# A nanobody against the toxin RelE, mutation by mutation

The surface this nanobody covered on RelE, a bacterial addiction module toxin, ran from a partly hydrophobic helix face across loops and strands rich in lysine and arginine. All structures and outcomes here are computed predictions, and none came from an assay.

RelE sequence: MLKLIVTKQFESDFKKIPLEIKKITEIFLNSLKENPFDDNLKIKKLKGLNGNYWRLKVNFHYRLIYSITKDSIILHRIRHRKDIYRDF

Starting nanobody: EVQLVESGGGLVQAGGSLRLSCAASGFTISNYLATWYRQAPGKEREWVAAIAPNGNTAYADSVKGRFTISRDNSKNTVYLQMNSLKPEDTAVYYCNVNNTDPDEPDVQYWGQGTQVTVSS

In silico complex, binder last:
Amino acid sequence: MLKLIVTKQFESDFKKIPLEIKKITEIFLNSLKENPFDDNLKIKKLKGLNGNYWRLKVNFHYRLIYSITKDSIILHRIRHRKDIYRDF
Amino acid sequence: EVQLVESGGGLVQAGGSLRLSCAASGFTISNYLATWYRQAPGKEREWVAAIAPNGNTAYADSVKGRFTISRDNSKNTVYLQMNSLKPEDTAVYYCNVNNTDPDEPDVQYWGQGTQVTVSS
């Protein structure tokens, strides 16, 4: 089971999102820890970025950006889809 | 034609149970995040529960332990089993689904709602 590493940016983002989105995000984080490449996880690799970044659709409005290392999932952002790439 | 239709609402006494259904037609629900919301008169819409395509679930604190969300992809339907109902559960219950597949268009659908009334 992979370890979650929370960045400052993710921590700040997580405090701002609605409780519903926090709860749904935790569903997906638990799935990523078990197997980040599970076929039932609909993930997208972000091209043009160094650092092996991935995106997951939390719901219609919200997106999660993370990276995968050998033993960890590094959480970068959780934001509304209109703001997910702002200053990234 | 694409539709998402809730059913199973009604009048029930406190402590009773109801099962809501959310049936999809015109599209396949298997890759969708499904969510139940409720709205009582004069109040804001409240999130109730969600189920991801992989079957993992989340619940609002006010319903955890009493409500169970589930899905049956063979029937293209999502359910909300509501036990130990209280008068404060009285609301119109809405089903929402959104497509989680990044290779598909961003799409969501709403049902028109089903009334649940819990009498004391």

Residues are numbered sequentially along each chain, without an antibody scheme. At the start, the nanobody's framework and CDR2 lay along the target helix bearing Glu20, Lys23, Ile24, Ile27, Phe28 and Ser31. CDR1 touched target Lys42 and Asn59, while CDR3 reached target Lys57, Phe60, Arg63 and Arg81. A script chose the mutations, all in the nanobody, and each variant was compared with the template, the best design up to that point.

Variant 1. Ala58Leu in CDR2 and Thr100Asp in CDR3 sharply reduced predicted binding, and both were discarded. Ala58 had rested against target Lys23 and Ile27, while Thr100 only grazed target Lys42 and Lys57. Leucine may have been too bulky against the helix, but the variant could not be placed on RelE with confidence, so its contacts offered no explanation.

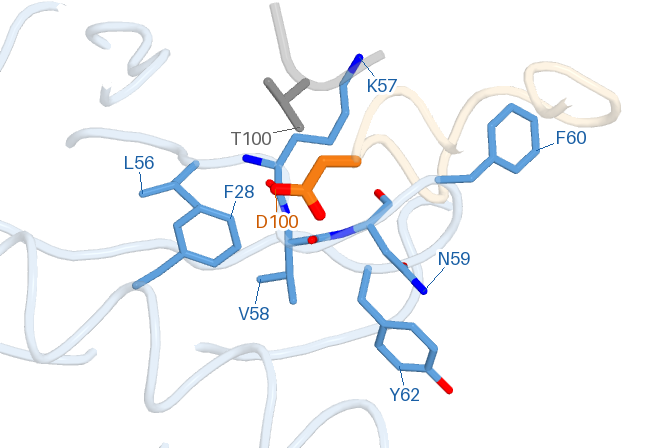
Thr100Asp near target Phe28, Lys57 and Asn59, with the variant laid onto the template's pose, the old side chain gray, the new one orange and target residues blue. These views use one predicted model apiece and draw its polar contacts as dashes; the discussion ignores those that don't recur across predictions.

Variant 2. With Ala52Leu and Thr57Ser in CDR2 and Pro102Glu in CDR3, predicted binding improved. Leu52 kept the alanine's contact with target Phe28 and also reached Ile27. Pro102 had leaned on target Lys42 and Lys44, whereas Glu102 lay along the target strand from Arg55 to Lys57, forming a salt bridge with Arg55 and a hydrogen bond to the Lys57 backbone. Ser57, like the threonine, hardly met RelE. Fuller hydrophobic packing and charge pairing both plausibly helped, and all three mutations entered the template.

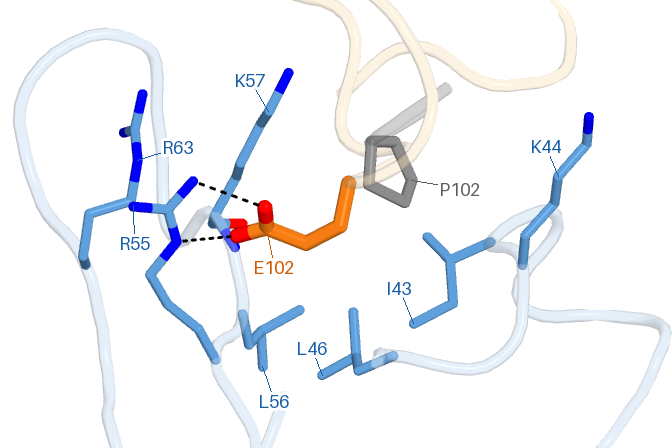
Pro102Glu beside target Lys44, Arg55, Leu56 and Lys57.

Variant 3. The CDR3 pair Asn99His and Gln108Phe reduced predicted binding by a wide margin. His99 gained a backbone hydrogen bond to target Lys57 as the nanobody's Glu104 lost one, and Phe108 touched target Phe60 just as the glutamine had. These modest shifts did not explain so large a drop. The template stood.

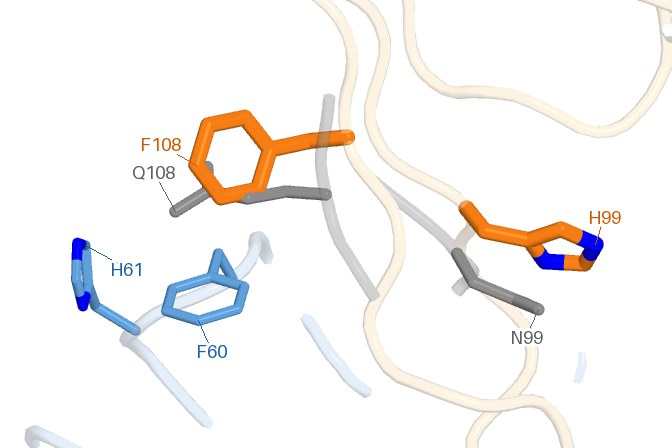
Gln108Phe and Asn99His with target Phe60 and His61.

Variant 4. Predicted binding was essentially unchanged by Asn54Arg and Ser57Glu in CDR2, and neither was kept. Arg54 retained the hydrogen bond to target Ser31, added a salt bridge with Asp38 and touched Asn40, while Glu57 stayed peripheral. However, the nanobody's Asn56 lost its bond to target Ser31, its Ala58 came off the helix, and its Lys64 approached the like-charged target Lys23. Gains and losses may have cancelled.

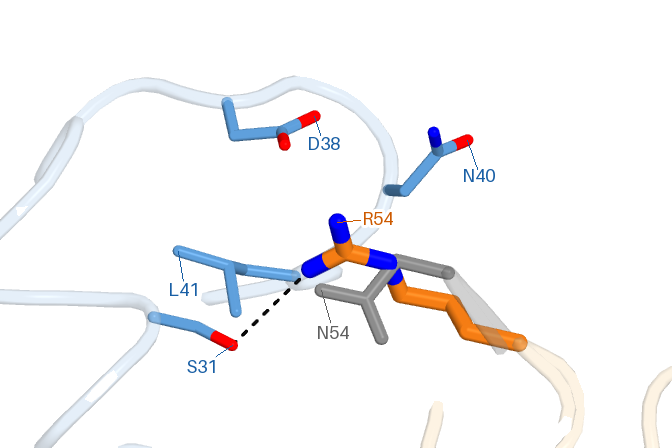
Asn54Arg among target Ser31, Asp38, Asn40 and Leu41.

Variant 5. Combining Asn54Ser in CDR2 with Asp106Gln in CDR3 left predicted binding about level. Ser54 gave up the bond to target Ser31 and found no lasting partner. Asp106 had formed salt bridges with target Lys57, Arg63 and Arg81, and neutral Gln106 still hydrogen-bonded to Lys57 and Arg63. A polar group could apparently stand in for the charge in this setting, but the template was not replaced.

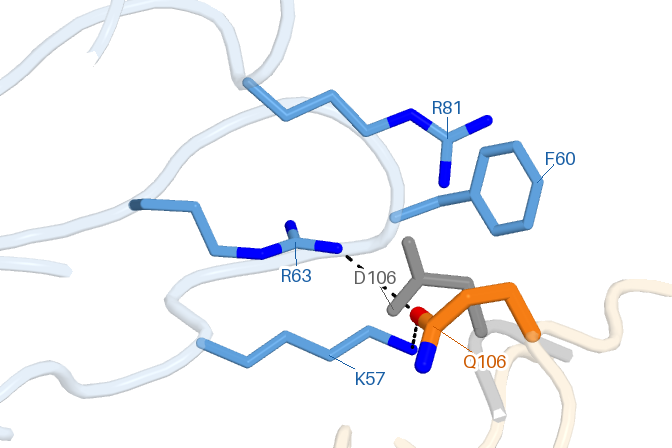
Asp106Gln facing target Lys57, Phe60, Arg63 and Arg81.

Variant 6. Leu33Lys in CDR1 and Tyr59Phe in CDR2 brought a steep reduction in predicted binding and were dropped. No reliable pose emerged. Leu33 had nestled against target Ile24 and Asn59, whereas Tyr59 only brushed target Lys23. The lysine was the likelier cause, since burying a charge against a hydrophobic side chain is costly.

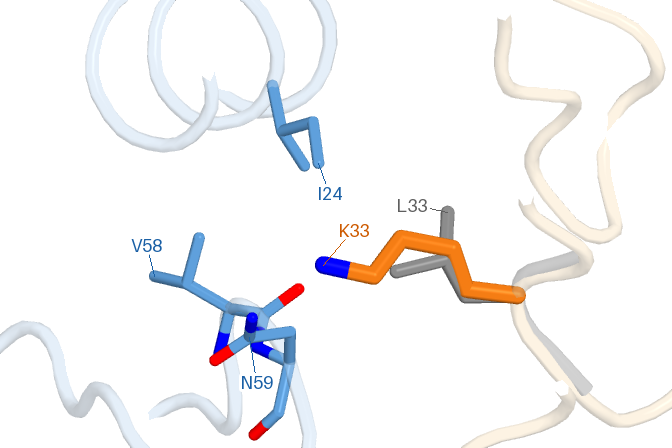
Leu33Lys near target Ile24, Val58 and Asn59, with the variant laid onto the template's pose.

Variant 7. When Pro105Gln accompanied Asp106Gln in CDR3, predicted binding was greatly reduced. Gln106 bonded to target Lys57 and Arg63 as in variant 5, but Gln105 lost the proline's light touch on Lys57, and the nanobody's Asp101 and Glu102 lost their hydrogen bonds to that residue. Because Gln106 had been tolerated before, the proline may have mattered for holding the loop's shape. Neither mutation went forward.

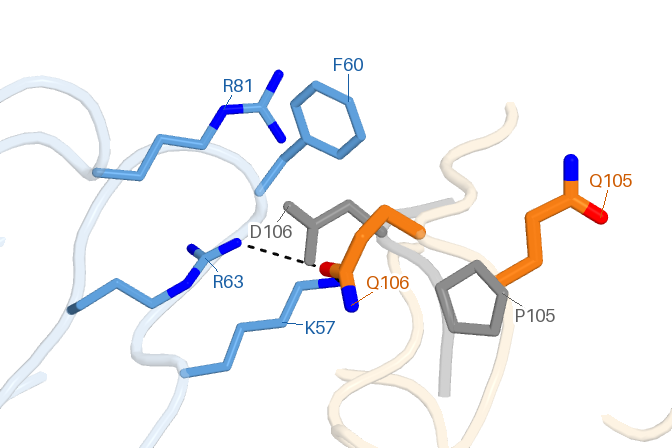
Asp106Gln and Pro105Gln with target Lys57, Phe60, Arg63 and Arg81.

Variant 8. Ala50Leu in CDR2 plus Asp106Trp in CDR3 heavily reduced predicted binding, so the template stayed. The model found no convincing placement on RelE. Ala50 had sat against target Ile24, where leucine might not fit, and tryptophan could not reproduce the aspartate's salt bridges. Either change could have been responsible.

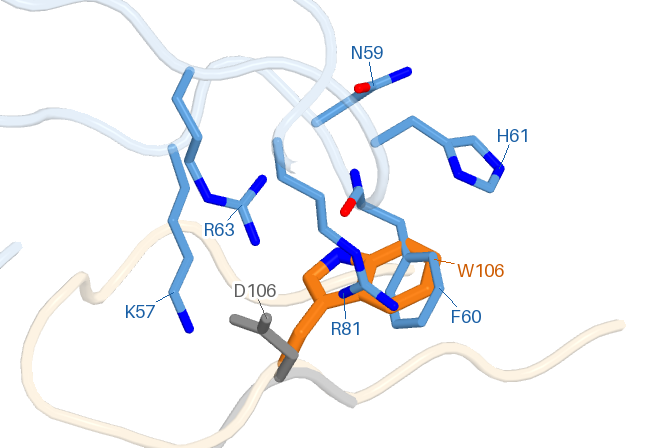
Asp106Trp near target Lys57, Phe60, Arg63 and Arg81, with the variant laid onto the template's pose.

Variant 9. Asn98His, Thr100Glu and Gln108Leu, all in CDR3, left predicted binding much reduced and were rejected. His98 kept the contacts with target Asn59 and Phe60, added Lys57 and bonded to the Phe60 backbone. Glu100 pressed on target Lys57 without a salt bridge, and Leu108 still met target Phe60. The nanobody's Leu33 lost target Ile24, so the larger side chains may have disturbed the fit, though the contacts hardly accounted for the size of the loss.

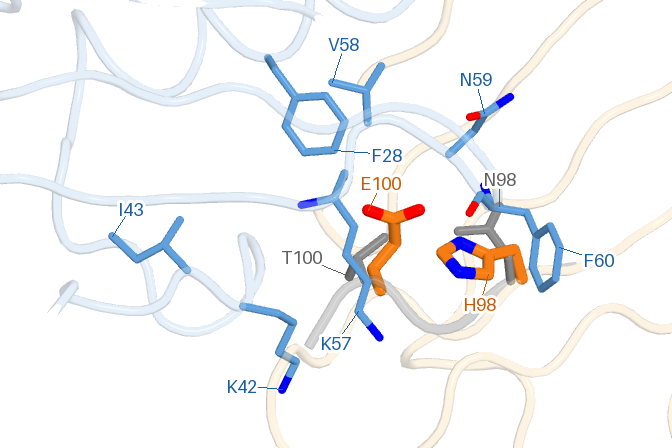
Thr100Glu and Asn98His near target Lys42, Lys57, Asn59 and Phe60.

Variant 10. Asn56Trp in CDR2 and Asn98Ser in CDR3 improved predicted binding. Asn56 had offered a hydrogen bond to target Ser31, while the tryptophan spread across Ile27, Asn30, Ser31 and Glu34 on that helix. Ser98 stayed on target Phe60 but let go of Asn59, and the nanobody's Asn54 gained a hydrogen bond to target Asp38. The broad ring probably helped by covering more helix surface, although it was not tested alone. Both mutations joined the template.

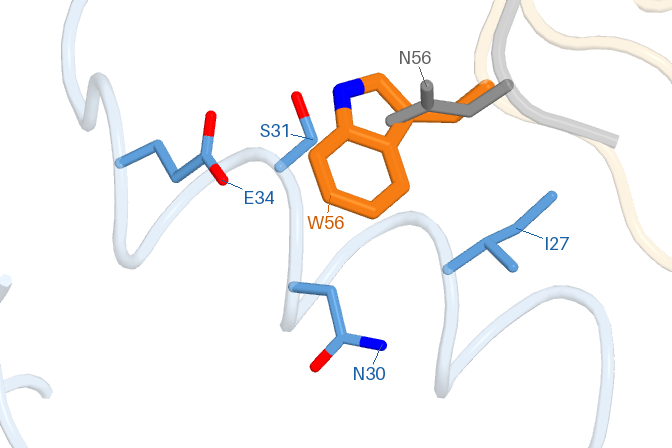
Asn56Trp against target Ile27, Asn30, Ser31 and Glu34.

Variant 11. Predicted binding improved with Thr100Gly and Val107Thr in CDR3, and this became the template. Position 100 only skimmed target Leu41, Lys42 and Lys57 before and after, as position 107 did target Phe60. Direct contacts therefore did not explain the gain. Glycine may have given the loop room or freedom to settle, which would also fit the poor showing of the variants with Asp100 or Glu100.

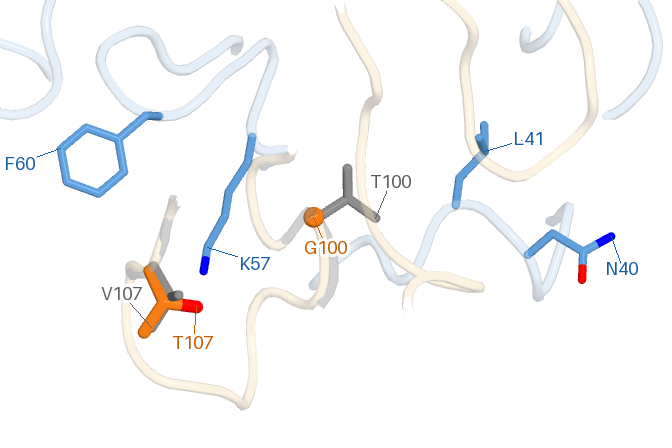
Thr100Gly and Val107Thr with target Asn40, Leu41, Lys57 and Phe60.

Variant 12. The reversion Trp56Asn, together with Glu102Ile, reduced predicted binding. Asn56 touched target Ile27 and bonded to Ser31 but did not reach Asn30 or Glu34. Ile102 occupied much the same site as the glutamate, without the salt bridge to target Arg55 or the hydrogen bonds to the Lys42 and Lys57 backbones. A new salt bridge from the nanobody's Asp103 to target Lys44 evidently did not compensate, and the template kept Trp56 and Glu102.

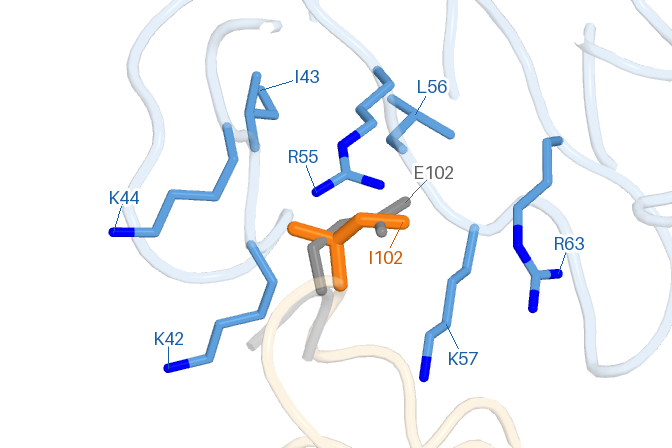
Glu102Ile beside target Lys42, Lys44, Arg55 and Lys57.

Variant 13. Leu52Ser in CDR2 and Asp101Thr in CDR3 reduced predicted binding and were set aside. Ser52 touched target Phe28 but fell short of Ile27. Thr101 preserved the backbone hydrogen bond to target Lys57 while losing Lys42, and the nanobody's Asn54 parted from target Asp38 and Leu41. A small polar residue seemed a poor match for the hydrophobic patch, consistent with variant 2.

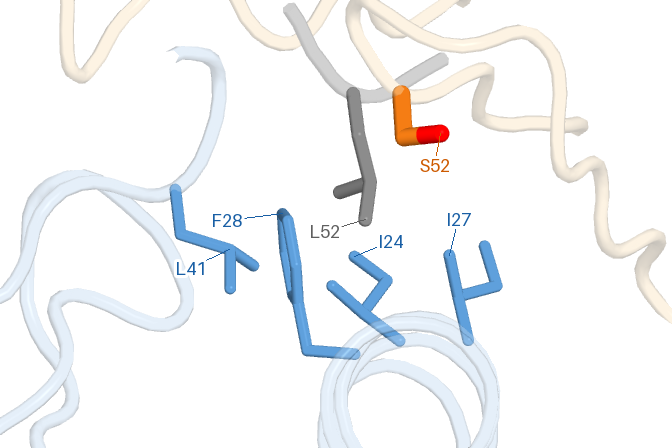
Leu52Ser near target Ile24, Ile27, Phe28 and Leu41.

Variant 14. With Asn31Asp in CDR1 and Asp101Glu in CDR3, predicted binding was reduced. Both positions had simply rested on target Lys42, and both new acids formed salt bridges with it. Meanwhile the nanobody's Glu102 lost its backbone-to-backbone hydrogen bond with that lysine. Pairing with a flexible lysine side chain may have been worth less than this main-chain anchor. The template remained in place.

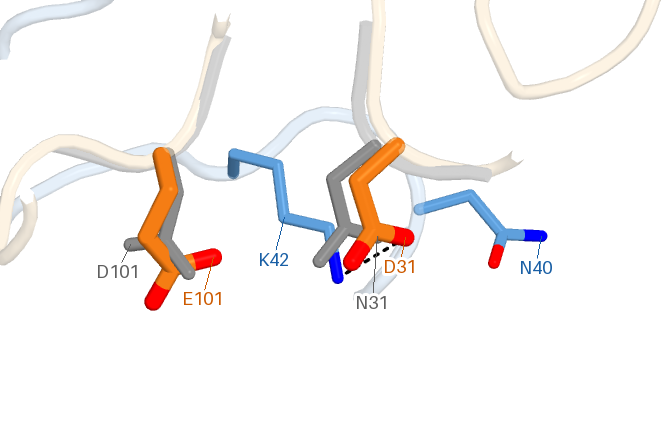
Asp101Glu and Asn31Asp with target Asn40 and Lys42.

Variant 15. The CDR1 mutations Asn31Gln and Thr35Leu reduced predicted binding, and neither was adopted. Gln31 had a looser hold on target Lys42 than the asparagine. Leu35 remained marginal to target Glu20 and now grazed Ile24, which the nanobody's Leu33 stopped contacting. The added bulk may have displaced useful packing without replacing it.

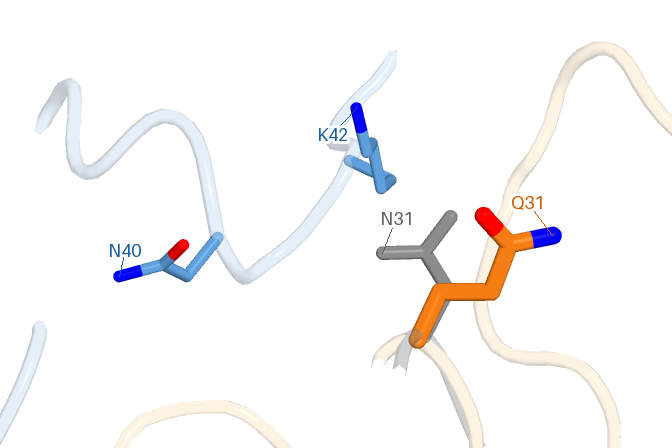
Asn31Gln near target Asn40 and Lys42.

Variant 16. Asn54Ala in CDR2 and Ser98Arg in CDR3 produced a large reduction in predicted binding and were discarded. The pose became too uncertain to read. In the template, Asn54 bonded to target Ser31 and Asp38, and Ser98 to the target's Phe60 backbone. Position 54 had tolerated substitutions earlier, so suspicion fell more on Arg98, a long cation placed near a positively charged part of RelE.

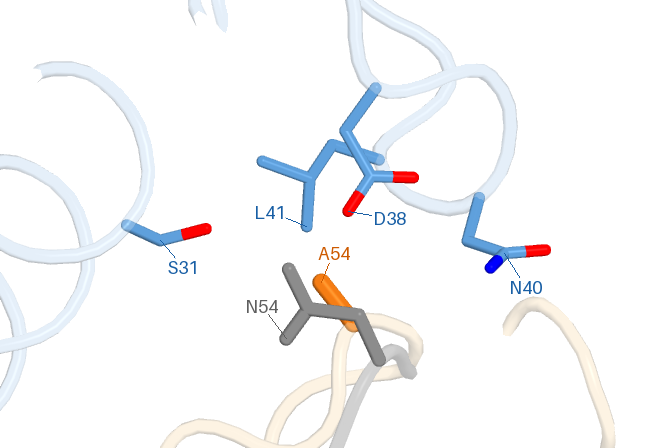
Asn54Ala near target Ser31, Asp38, Asn40 and Leu41, with the variant laid onto the template's pose.

Variant 17. Trp56Asn, this time with Asp106Asn and Gln108Glu, reduced predicted binding. Asn56 retained only a bond to target Ser31, and the nanobody's Asn54 lost target Asp38 and Leu41, as in variant 12. Asn106 traded its salt bridges for hydrogen bonds to target Arg63 and the Phe60 backbone, while Glu108 stayed on Phe60. With a neutral residue at 106 tolerated once before, losing the tryptophan was a plausible cause. Nothing was carried forward.

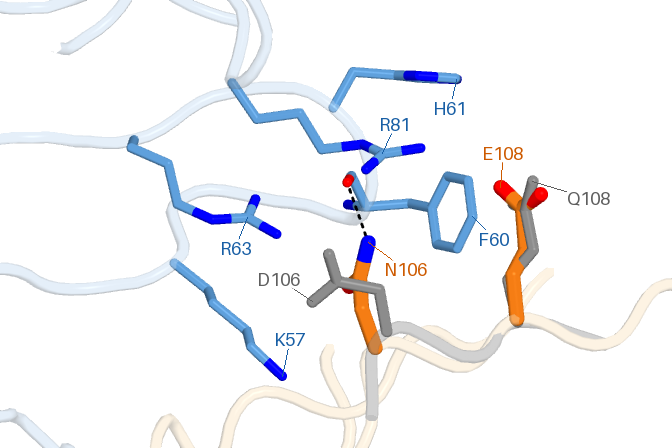
Asp106Asn and Gln108Glu with target Lys57, Phe60, Arg63 and Arg81.

Variant 18. Predicted binding was reduced by Ala58Gly, Asp106Trp and Thr107Ile, which left the template as it was. Gly58 lost target Lys23 and scarcely reached Ile27, and Ile107 made no persistent contact. Trp106 lay against target Lys57, Asn59 and Phe60 with no salt bridges, and the nanobody's Asn31 and Leu33 lost their packing on RelE. Since Trp106 allowed a pose here, Ala50Leu became the stronger suspect in variant 8.

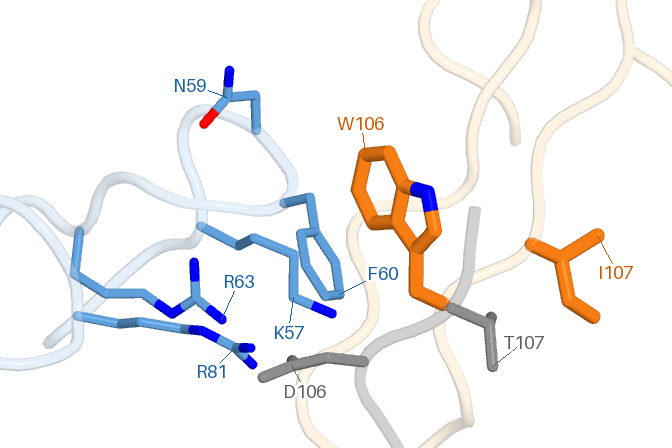
Asp106Trp and Thr107Ile with target Lys57, Asn59, Phe60, Arg63 and Arg81.

The best design overall was variant 11, carrying Ala52Leu, Asn56Trp, Thr57Ser, Asn98Ser, Thr100Gly, Pro102Glu and Val107Thr. Its predicted binding was greatly improved over the start, and its interface was modelled with confidence.

Final nanobody: EVQLVESGGGLVQAGGSLRLSCAASGFTISNYLATWYRQAPGKEREWVAAILPNGWSAYADSVKGRFTISRDNSKNTVYLQMNSLKPEDTAVYYCNVSNGDEDEPDTQYWGQGTQVTVSS

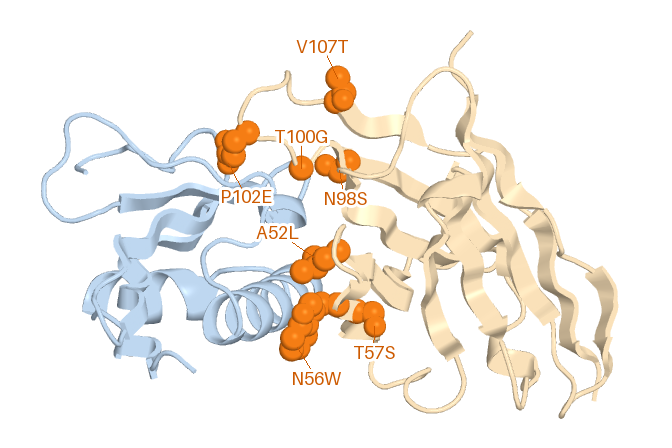
The whole final complex, with RelE pale blue, the nanobody pale orange and the side chains that differ from the start as orange spheres.

Because the mutations came in groups, the lessons for single positions are inferences. On RelE's helix, the predictions favor hydrophobic coverage of Ile24, Ile27 and Phe28 by side chains of matching size: leucine at nanobody positions 33 and 52, tryptophan at 56 and alanine at 50 and 58. Polar contacts border this patch, from the nanobody's Tyr37 to target Glu20, Asp61 to target Lys23, and Asn54 to target Ser31 and Asp38.

On the basic strands and loops, the predictions favor a CDR3 that combines well-placed acids with backbone hydrogen bonds to target Lys42, Lys57 and Phe60. The nanobody's Glu102 pairs with target Arg55, and its Asp106 with target Lys57, Arg63 and Arg81, although glutamine once served about as well at 106. Small residues at nanobody positions 98 and 100 and proline at 105 appear to suit this loop.

The predictions argue against extra bulk at the nanobody's alanines or at position 98, a charge at 33, and acids added merely because a target lysine is close. New salt bridges did not improve predicted binding in the variants that also gave up existing packing or backbone hydrogen bonds.